The target is a WLM domain-containing protein from Mortierellaceae, a family of fungi. WLM domains are related to the yeast protease Wss1 and carry a histidine-rich metal-binding motif. The binder is a 65-residue minibinder, revised over successive rounds of mutation, each built on the best design so far, which I call the parent. The structures and the verdicts on binding are all computer predictions; nothing here was measured in a lab.

Target sequence: MSSTSSSLDLVSNFTCLTSKDNREEAMRLLKKVATMVRPIMKAHNWKVTTLAEFLTPGLLGMNTNRGWKIQLCLRYHNDENRFLPWEDILGTMLHELAHNIRGPHDAVFYKALDDLNDEYDKIVASGYTGEGFDAVGWCTGGDFGDEWD

Starting binder: MKDFRFVSIRKGNIEVDLYLISPKISEEDIDAILEFLREDLGDKYDSEEFEAFLAELKKVLRKAQ

Folding the sequences together gives this model.
């Protein structure tokens, strides 16, 4: 059995909160996160076993054992039917990925985080949308990344 | 800007890196975090080792306040 090569191949499992409404959007956001950080993860030779939604008082994000499980808050703690702004969700992911480089919060960690933010800014500035299946799945009307050879 | 909302702890084979909603969180939030970890990770690790990890995490979270 061969696995499908995709923009999601660096994350083995996605889970959302089954007890909450709008699970399809929660799952879409998790997959969008994985897609948008994939160039960074590829460059660093990172994989994530489980990328999951959580909603725990006091927490925005968690990384267990350097990518074994990364959990992201996707919703407001005081209004669980509203999703956080994309930039906040993506920013939390970059913070958790920086811990794959450095656990302690020292100069090495701070530089790693700055580098990841710069990498992401470059990716977005280049027009990357996670081309393939996830970006296309939410674009309607005109094609983003319409390419002619 | 550095943000004191990051808590990182490693004990034995368990490393957890947390991003807190605020630099100061309540005792109720600390307790909720510990209960979440018990539910989320408790079956993955030896119970004695994991409870020792949670006890250390509790100290770290309270110290950050």
């Amino acid at each position: 059995m061969s696995s499908t090569s995709s923009s999601l191949d660096l994350v083995s499992n996605f889970t959302c909160l089954t007890s909450k409404d709008n699970r399809e959007e929660a799952m879409r956001l998790l997959k969008k996160v994985a897609t948008m950080v994939r160039p960074i993860m590829k460059a660093h030779n990172w994989k994530v076993t489980t990328l999951a939604e959580f909603l725990t008082p006091g927490l925005l994000g968690m990384n267990t054992n350097r990518g074994w499980k990364i959990q992201l808050c996707l919703r407001y703690h005081n209004d669980e039917n509203r999703f956080l702004p994309w930039e906040d969700i993506l920013g939390t992911m970059l913070h958790e990925l920086a811990h794959n480089i450095r656990g302690p919060h020292d100069a090495v960690f701070y530089k790693a985080l700055d580098d990841l933010n710069d990498e992401y800014d470059k990716i977005v500035a280049s027009g990357y949308t996670g081309e393939g299946f996830d970006a296309v799945g939410w674009c309607t009307g005109g094609d983003f990344g319409d390419e002619w050879d | 800007m550095k943000d004191f909302r990051f808590v990182s702890i490693r004990k034995g084979n368990i490393e957890v890196d947390l991003y807190l909603i605020s630099p100061k969180i309540s005792e109720e939030d600390i307790d909720a975090i510990l209960e979440f970890l018990r539910e989320d990770l408790g079956d993955k690790y030896d119970s004695e080792e994991f409870e020792a990890f949670l006890a250390e995490l509790k100290k770290v979270l309270r110290k950050a306040q």

The starting design meets the target with two strands, the first helix and nearby loops. Strand 2 does much of the work: through their backbones, Glu15, Asp17 and Tyr19 pair with the target's Asn65, Asn63 and Leu60/Gly61. Strand 1 brings Phe6 to the target's His95 and His105. On the helix, Ile33, Phe36, Leu37 and Leu41 form a greasy face over the target's Leu59, Met62, Thr64 and Trp68, while Asp40 pairs with the target's Lys69.

### Round 1: Asp29Glu/Leu37Ile

Both positions are on helix 1. Asp29 packed against the target's Pro57 and Gly58, and Leu37 against its Met62.

Relative to the parent, here the starting design, the binder's predicted affinity for the target was raised. Both mutations carried forward. Glu29 and Ile37 touched the same target residues as before, so the contacts don't explain the gain.

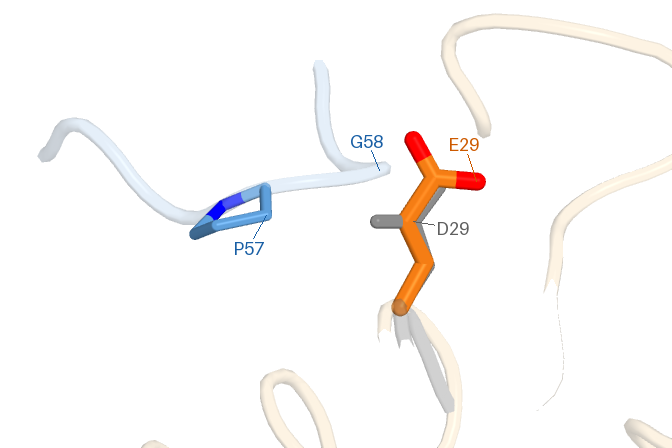
Asp29Glu beside the target's Pro57 and Gly58, with the old side chain in gray, the new one in orange and the target in blue. The close-ups each come from a single predicted structure, whose polar contacts are dashed; some don't hold up in repeat predictions, and the text doesn't count them.

### Round 2: Asp17Glu/Ile33His/Leu41His

In strand 2, Asp17 paired with Asn63 through its backbone and packed on His99. On the helix, Ile33 packed on Gly58 and Leu59, and Leu41 on Thr64.

The three together likely made a much looser binder than the parent, which stayed in place. Yet contacts were added: Glu17 hydrogen-bonded to His99, His33 to the backbone of Pro57, and His41 to Thr64. A plausible cost is putting polar rings where the helix had been greasy, though the round can't say which mutation mattered most.

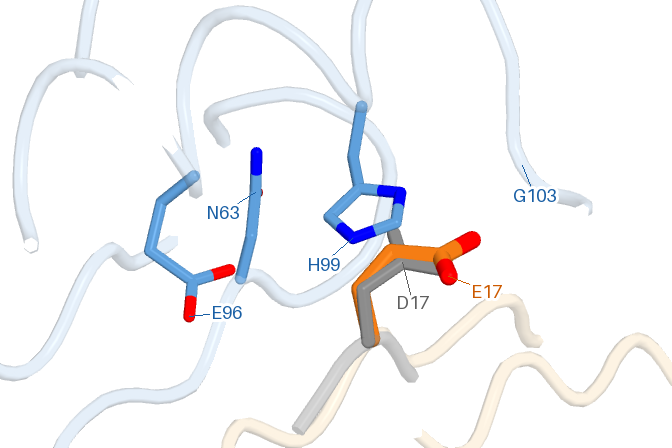
Asp17Glu near the target's Asn63, Glu96, His99 and Gly103.

### Round 3: Ile21Pro/Asp46Pro

Ile21, in the loop after strand 2, shared a backbone-to-backbone hydrogen bond with Gly58 and packed on Gly58, Leu60 and His77. Asp46, in a later loop, had no steady contact with the target.

After this change, the binder was predicted to bind more loosely, and the parent stayed. Pro21 still packed on Gly58 and Leu60, and added Leu59, but the backbone hydrogen bond was gone. Proline has no backbone NH to offer, which probably counted against it.

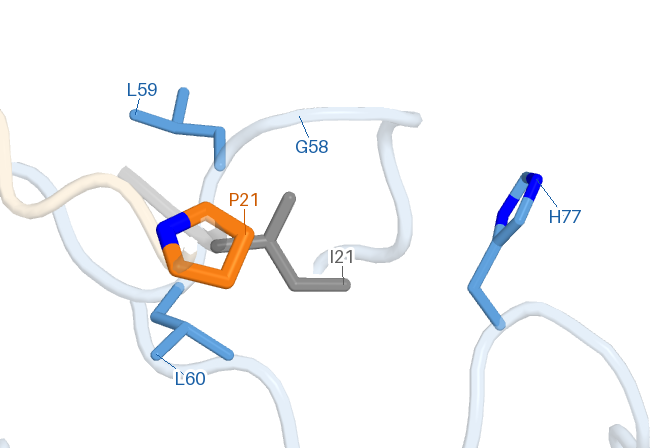
Ile21Pro against the target's Gly58, Leu59, Leu60 and His77.

### Round 4: Phe6Tyr/Glu15Arg/Leu41Glu

Phe6 packed on His95, His105 and Tyr110. Glu15 held Asn65 through its backbone and formed a salt bridge with Arg66. Leu41 packed on Thr64.

Think of this trio as a predicted downgrade to binding; it was not kept. Arg15 kept its backbone bonds but now sat close to Arg66, and the likely repulsion between the two positive charges may have hurt. Glu41 did gain a salt bridge with Lys69, and Tyr6 still packed on both histidines.

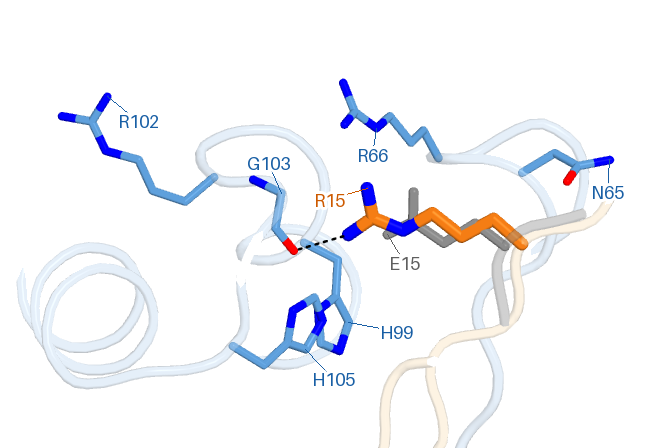
Glu15Arg near the target's Asn65, Arg66, His99, Arg102, Gly103 and His105.

### Round 5: Arg5Ile/Phe6Arg/Phe36Leu

Arg5, on strand 1, only grazed Leu60. Its neighbor Phe6 packed on His95, His105 and Tyr110, and Phe36, on the helix, reached Phe54, Thr56, Met62 and Gln71.

With these three introduced, the model expected looser binding, so the parent held. Arg6 kept only His105, Leu36 let go of Gln71, and Ile5 found no steady contact. Swapping an aromatic ring for a charged chain at position 6 probably cost packing, but the round doesn't isolate it.

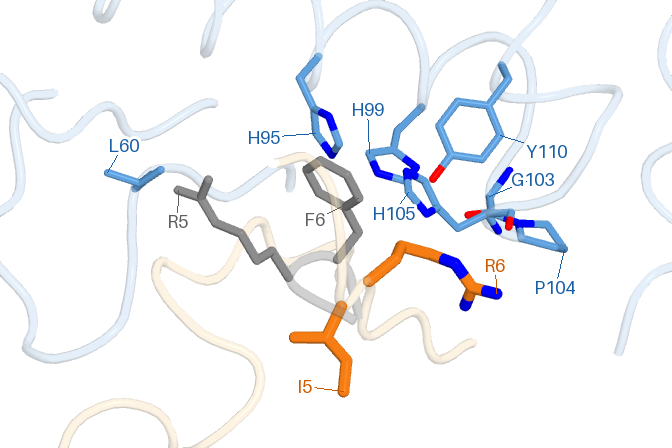
Phe6Arg and Arg5Ile around the target's Leu60, His95, His99, Gly103, Pro104, His105 and Tyr110.

### Round 6: Leu18Arg/Glu29Asp

Leu18, in strand 2, packed on Leu59 and Met62. Glu29 packed on Pro57 and Gly58; this mutation returned it to the starting residue.

The predicted affinity fell a long way below the parent's, and neither mutation was kept. The model could not place either new side chain with confidence, so there are no new contacts to read. A charged arginine is a poor match for the greasy pair Leu59 and Met62, which may be the main reason.

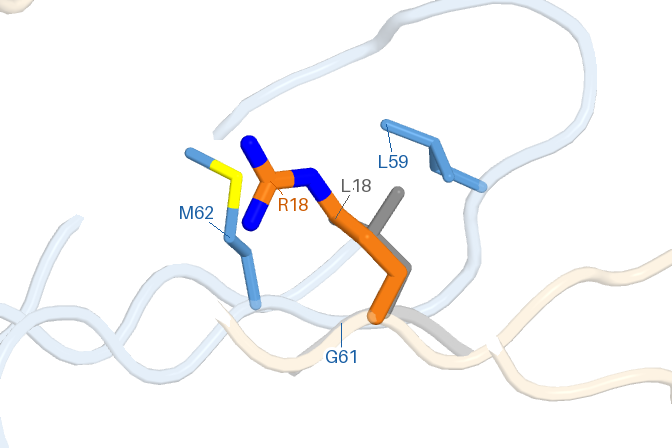
Leu18Arg at the target's Leu59, Gly61 and Met62.

### Round 7: Arg5Trp/Leu41Ser

Arg5 made only slight contact with Leu60, while Leu41 packed on Thr64.

This pair likely made the binder looser than the parent, which remained. Trp5 settled on nothing in particular, and Ser41 did no more than brush Trp68. Serine is small and polar, so it probably could not replace the packing leucine had supplied.

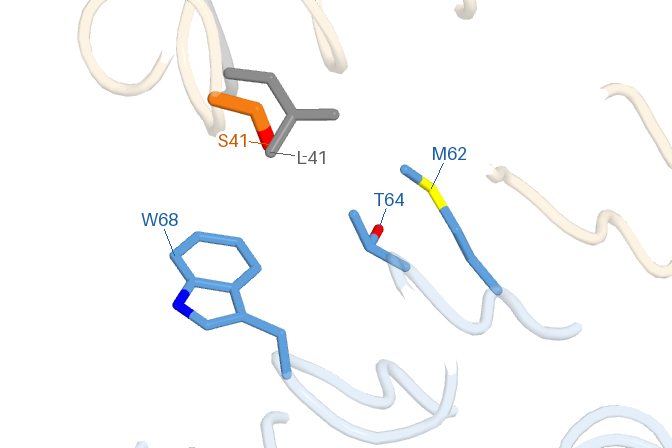
Leu41Ser by the target's Met62, Thr64 and Trp68.

### Round 8: Phe6Tyr/Leu41Gln

Phe6 packed on His95, His105 and Tyr110, and Leu41 on Thr64.

With both in place, the binder was predicted to bind more loosely, and the parent stood. The contacts don't show why: Tyr6 kept all three partners, and Gln41 packed on Thr64 and Trp68 while hydrogen-bonding to Thr64. One possibility is the cost of burying new polar groups.

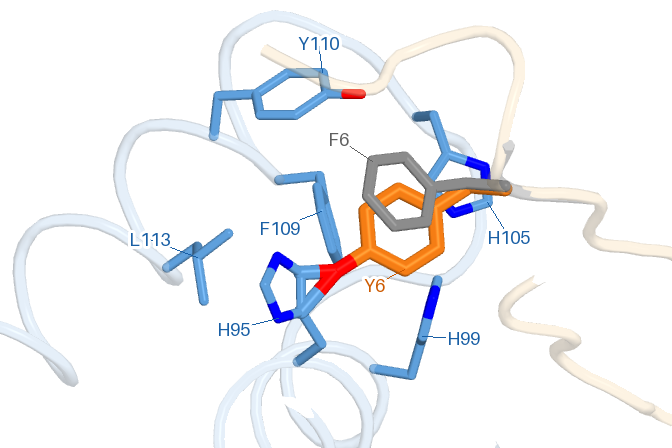
Phe6Tyr among the target's His95, His99, His105, Phe109, Tyr110 and Leu113.

### Round 9: Glu15Gln/Phe36Gln/Ile37Met

Glu15 held Asn65 through its backbone and Arg66 through a salt bridge. Phe36 packed on Phe54, Thr56, Met62 and Gln71, and Ile37 on Met62.

Think of this set as neutral for binding, as far as the model can tell; the parent was kept. Gln15 lost the salt bridge but not the backbone bonds. Gln36 gave up some packing and gained hydrogen bonds to Thr56 and Gln71, while Met37 stayed on Met62. The losses and gains may have roughly balanced.

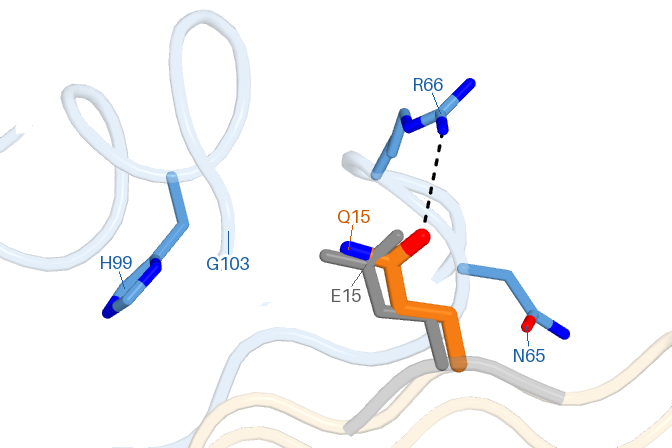
Glu15Gln near the target's Asn65, Arg66, His99 and Gly103.

### Round 10: Asp40Ala/Leu41His

These helix neighbors had different jobs. Asp40 formed a salt bridge with Lys69 and a hydrogen bond with Gln71, while Leu41 packed on Thr64.

If we introduce this pair, what we should expect is much looser binding, according to the model. The parent stayed. Ala40 barely met Lys69 and Gln71, whereas His41 hydrogen-bonded to Thr64 and packed on Trp68 and Lys69. Losing the negative charge opposite Lys69 probably hurt, though histidine's share can't be separated.

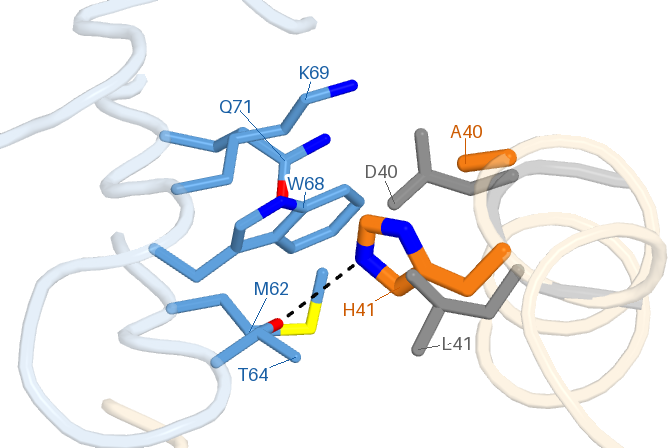
Leu41His and Asp40Ala beside the target's Met62, Thr64, Trp68, Lys69 and Gln71.

### Round 11: Ile14Val/Ile33Tyr

Ile14, in strand 2, scarcely met Asn65. Ile33 packed on Gly58 and Leu59.

Relative to the parent, predicted affinity was lowered sharply, and the parent held. Val14 behaved like Ile14. Tyr33 gained contact with Thr56 and hydrogen bonds to the backbone of Pro57 and Gly58, but its neighbors Glu29 and Ala32 lost their packing there. The bulky ring may have crowded them out.

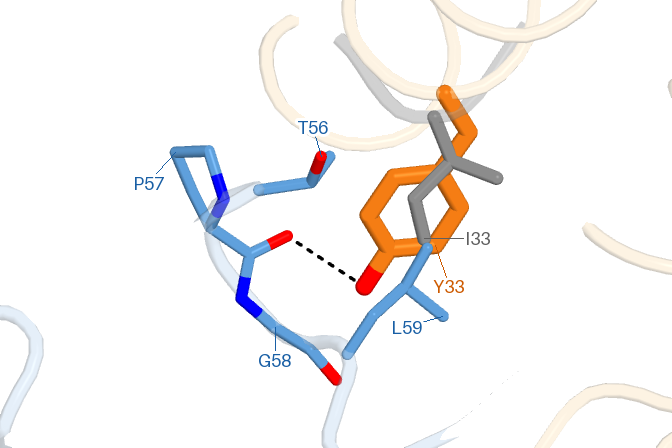
Ile33Tyr against the target's Thr56, Pro57, Gly58 and Leu59.

### Round 12: Ile33Phe/Phe36Tyr

Ile33 packed on Gly58 and Leu59, and Phe36 on Phe54, Thr56, Met62 and Gln71.

The double mutant was likely a much looser binder than the parent, which was retained. Phe33 kept its partners, but Glu29 lost Gly58. Tyr36 hydrogen-bonded to Gln71 and packed only on Phe54. The extra bulk at position 33 may again have been a poor fit, although either mutation could be responsible.

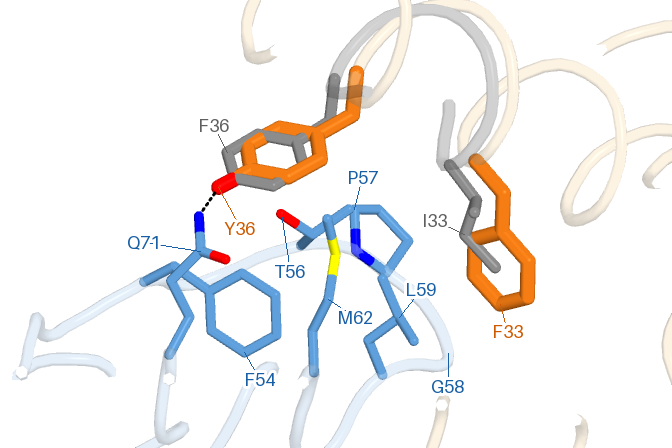
Phe36Tyr and Ile33Phe around the target's Phe54, Thr56, Pro57, Gly58, Leu59, Met62 and Gln71.

### Round 13: Glu15Asp/Leu41Ile

Glu15 made backbone bonds to Asn65 and a salt bridge to Arg66, while Leu41 packed on Thr64.

After these swaps, the binder was predicted to bind about as before, and the parent was kept. Asp15 preserved the backbone bonds and the salt bridge, and Ile41 still packed on Thr64. Each replacement kept its predecessor's character, charged or greasy, which fits the steady result.

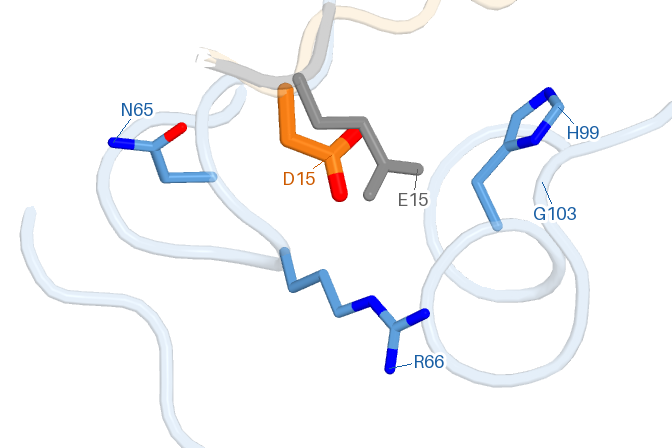
Glu15Asp near the target's Asn65, Arg66, His99 and Gly103.

### Round 14: Arg5Gly/Tyr19Thr

Arg5 had only faint contact with Leu60. Tyr19, in strand 2, paired with Leu60 and Gly61 through its backbone and packed on both, as well as on Thr92 and His95.

Think of this pair as a predicted upgrade to binding; both mutations joined the parent. Thr19 kept the backbone pairing, gave up Thr92 and His95, and gained a hydrogen bond to Glu96. That polar contact may have helped. Gly5 made no steady contact, but nearby Phe4 now packed on Leu60 and Ser8 on Gly103.

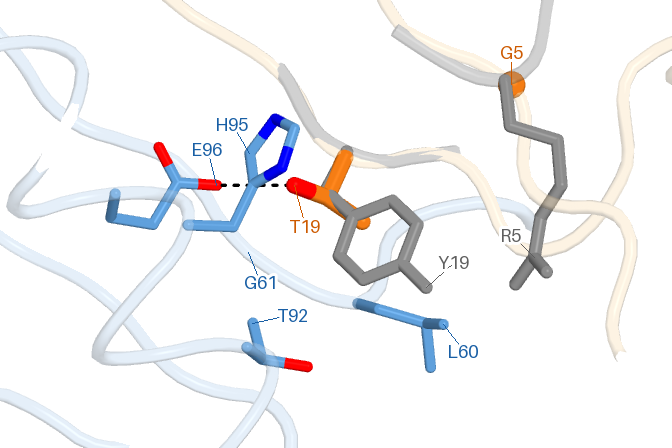
Tyr19Thr and Arg5Gly near the target's Leu60, Gly61, Thr92, His95 and Glu96.

### Round 15: Ile21Pro/Lys44Arg

Proline at 21 was tried again, now on the new parent, where Ile21 had its backbone bond to Gly58 and packed there. Lys44, in the loop after the helix, packed on Trp68.

If we introduce these two, the model leads us to expect looser binding, so the parent stayed. Arg44 still packed on Trp68. Pro21 picked up Leu59 and Leu60 but again lost the hydrogen bond to Gly58, the likeliest reason for the drop.

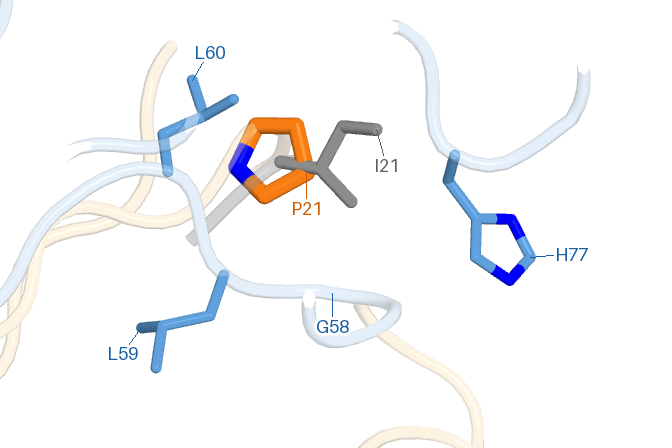
Ile21Pro against the target's Gly58, Leu59, Leu60 and His77.

### Round 16: Asp3Gly/Phe4Lys/Tyr45Phe

Asp3, near the start of the chain, had no steady contact. Phe4 packed on Leu60, and Tyr45, in the loop after the helix, hydrogen-bonded to Asn65.

Relative to the parent, predicted affinity was raised, and all three mutations carried forward. The contacts hardly explain it: Lys4 still packed on Leu60, Gly3 touched nothing steadily, and Phe45 lost the hydrogen bond to Asn65, though the backbone of Asn13 now made one there.

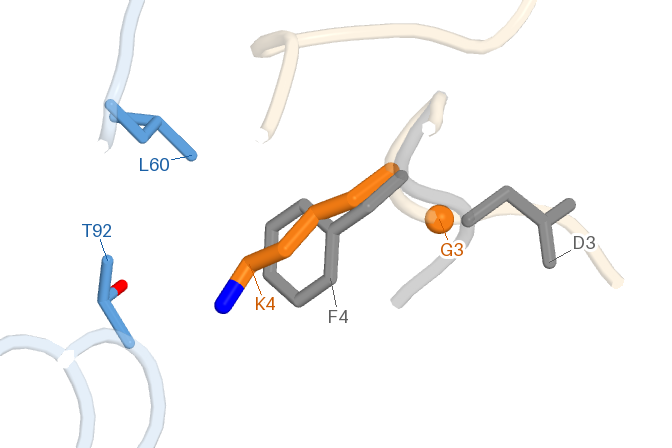
Phe4Lys and Asp3Gly near the target's Leu60 and Thr92.

### Round 17: Asp17Ser/Phe36Ile

In this parent, Asp17 hydrogen-bonded to His99 and packed on it, besides pairing with Asn63 through its backbone. Phe36 packed on Phe54, Thr56 and Gln71.

The pair likely made the binder looser than the parent, which was kept. Ser17 retained the pairing and the packing but not the hydrogen bond to His99. Ile36 held only Thr56. The smaller side chains probably covered less of the target.

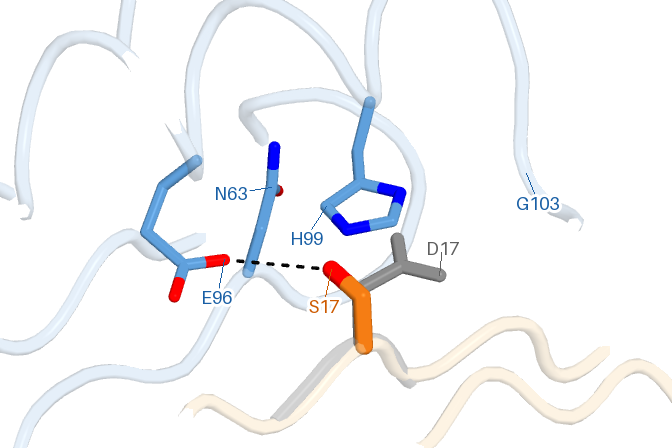
Asp17Ser near the target's Asn63, Glu96, His99 and Gly103.

### Round 18: Lys11Ile/Asp17Asn

Lys11, on strand 1, had no steady contact. Asp17 had its backbone pairing with Asn63 and its hydrogen bond and packing on His99.

With both changes, the binder was predicted to bind as before, and the parent stayed. Ile11 also touched nothing steadily, while Asn17 kept every contact Asp17 had made. That suggests the negative charge at 17 is not essential.

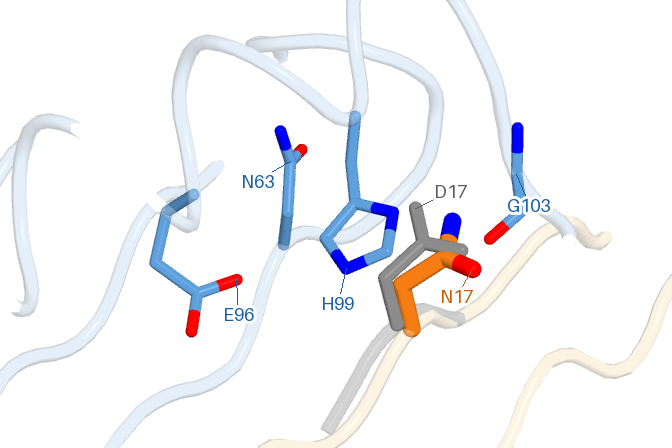
Asp17Asn near the target's Asn63, Glu96, His99 and Gly103.

### What this target wants from a binder

The best design overall was the parent set in round 16, carrying Asp3Gly, Phe4Lys, Arg5Gly, Tyr19Thr, Asp29Glu, Leu37Ile and Tyr45Phe. It was predicted to bind far more tightly than the starting design.

Final binder: MKGKGFVSIRKGNIEVDLTLISPKISEEEIDAILEFIREDLGDKFDSEEFEAFLAELKKVLRKAQ

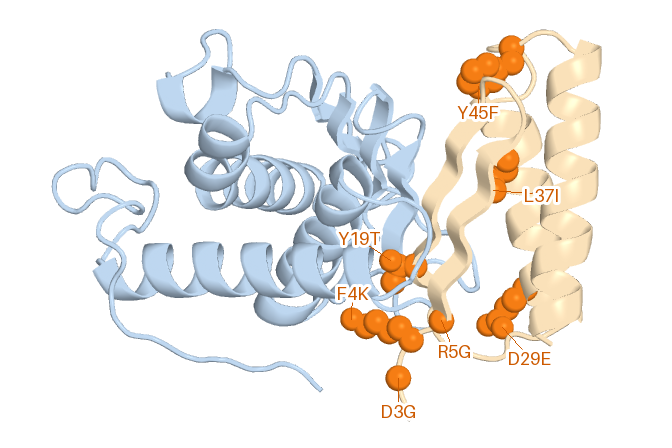
The whole final complex, with the target in pale blue, the binder in pale orange and the side chains that differ from the start as orange spheres.

The predictions favor keeping strand 2 paired with the target's edge from Leu60 to Asn65. Within it, position 18 wants a greasy side chain for Leu59 and Met62, and arginine looks like a poor choice. Position 19 did well with threonine, though Arg5Gly came with it. Position 17 seems to suit a side chain that bonds to His99, as Asp and Asn do, but Glu did so too in a round that fared badly. Position 15 tolerated Glu, Asp and Gln, so the salt bridge to Arg66 looks optional; a positive charge there is best avoided. At position 21, avoid proline, which cost the bond to Gly58 both times.

On the helix, the predictions favor isoleucine at 33, since His, Tyr and Phe all came in rounds that fell far. Position 41 wants Leu or Ile; every polar replacement sat in a losing round, though never alone. Aspartate at 40 is worth keeping for Lys69 and Gln71. Position 36 is less clear: Phe served well and Gln passed in a neutral round, while Leu, Ile and Tyr came in losing ones. On strand 1, phenylalanine at 6 looks safest, because Tyr and Arg appeared only in weaker combinations. Most of these mutations were tested together, so single changes would be the natural next check.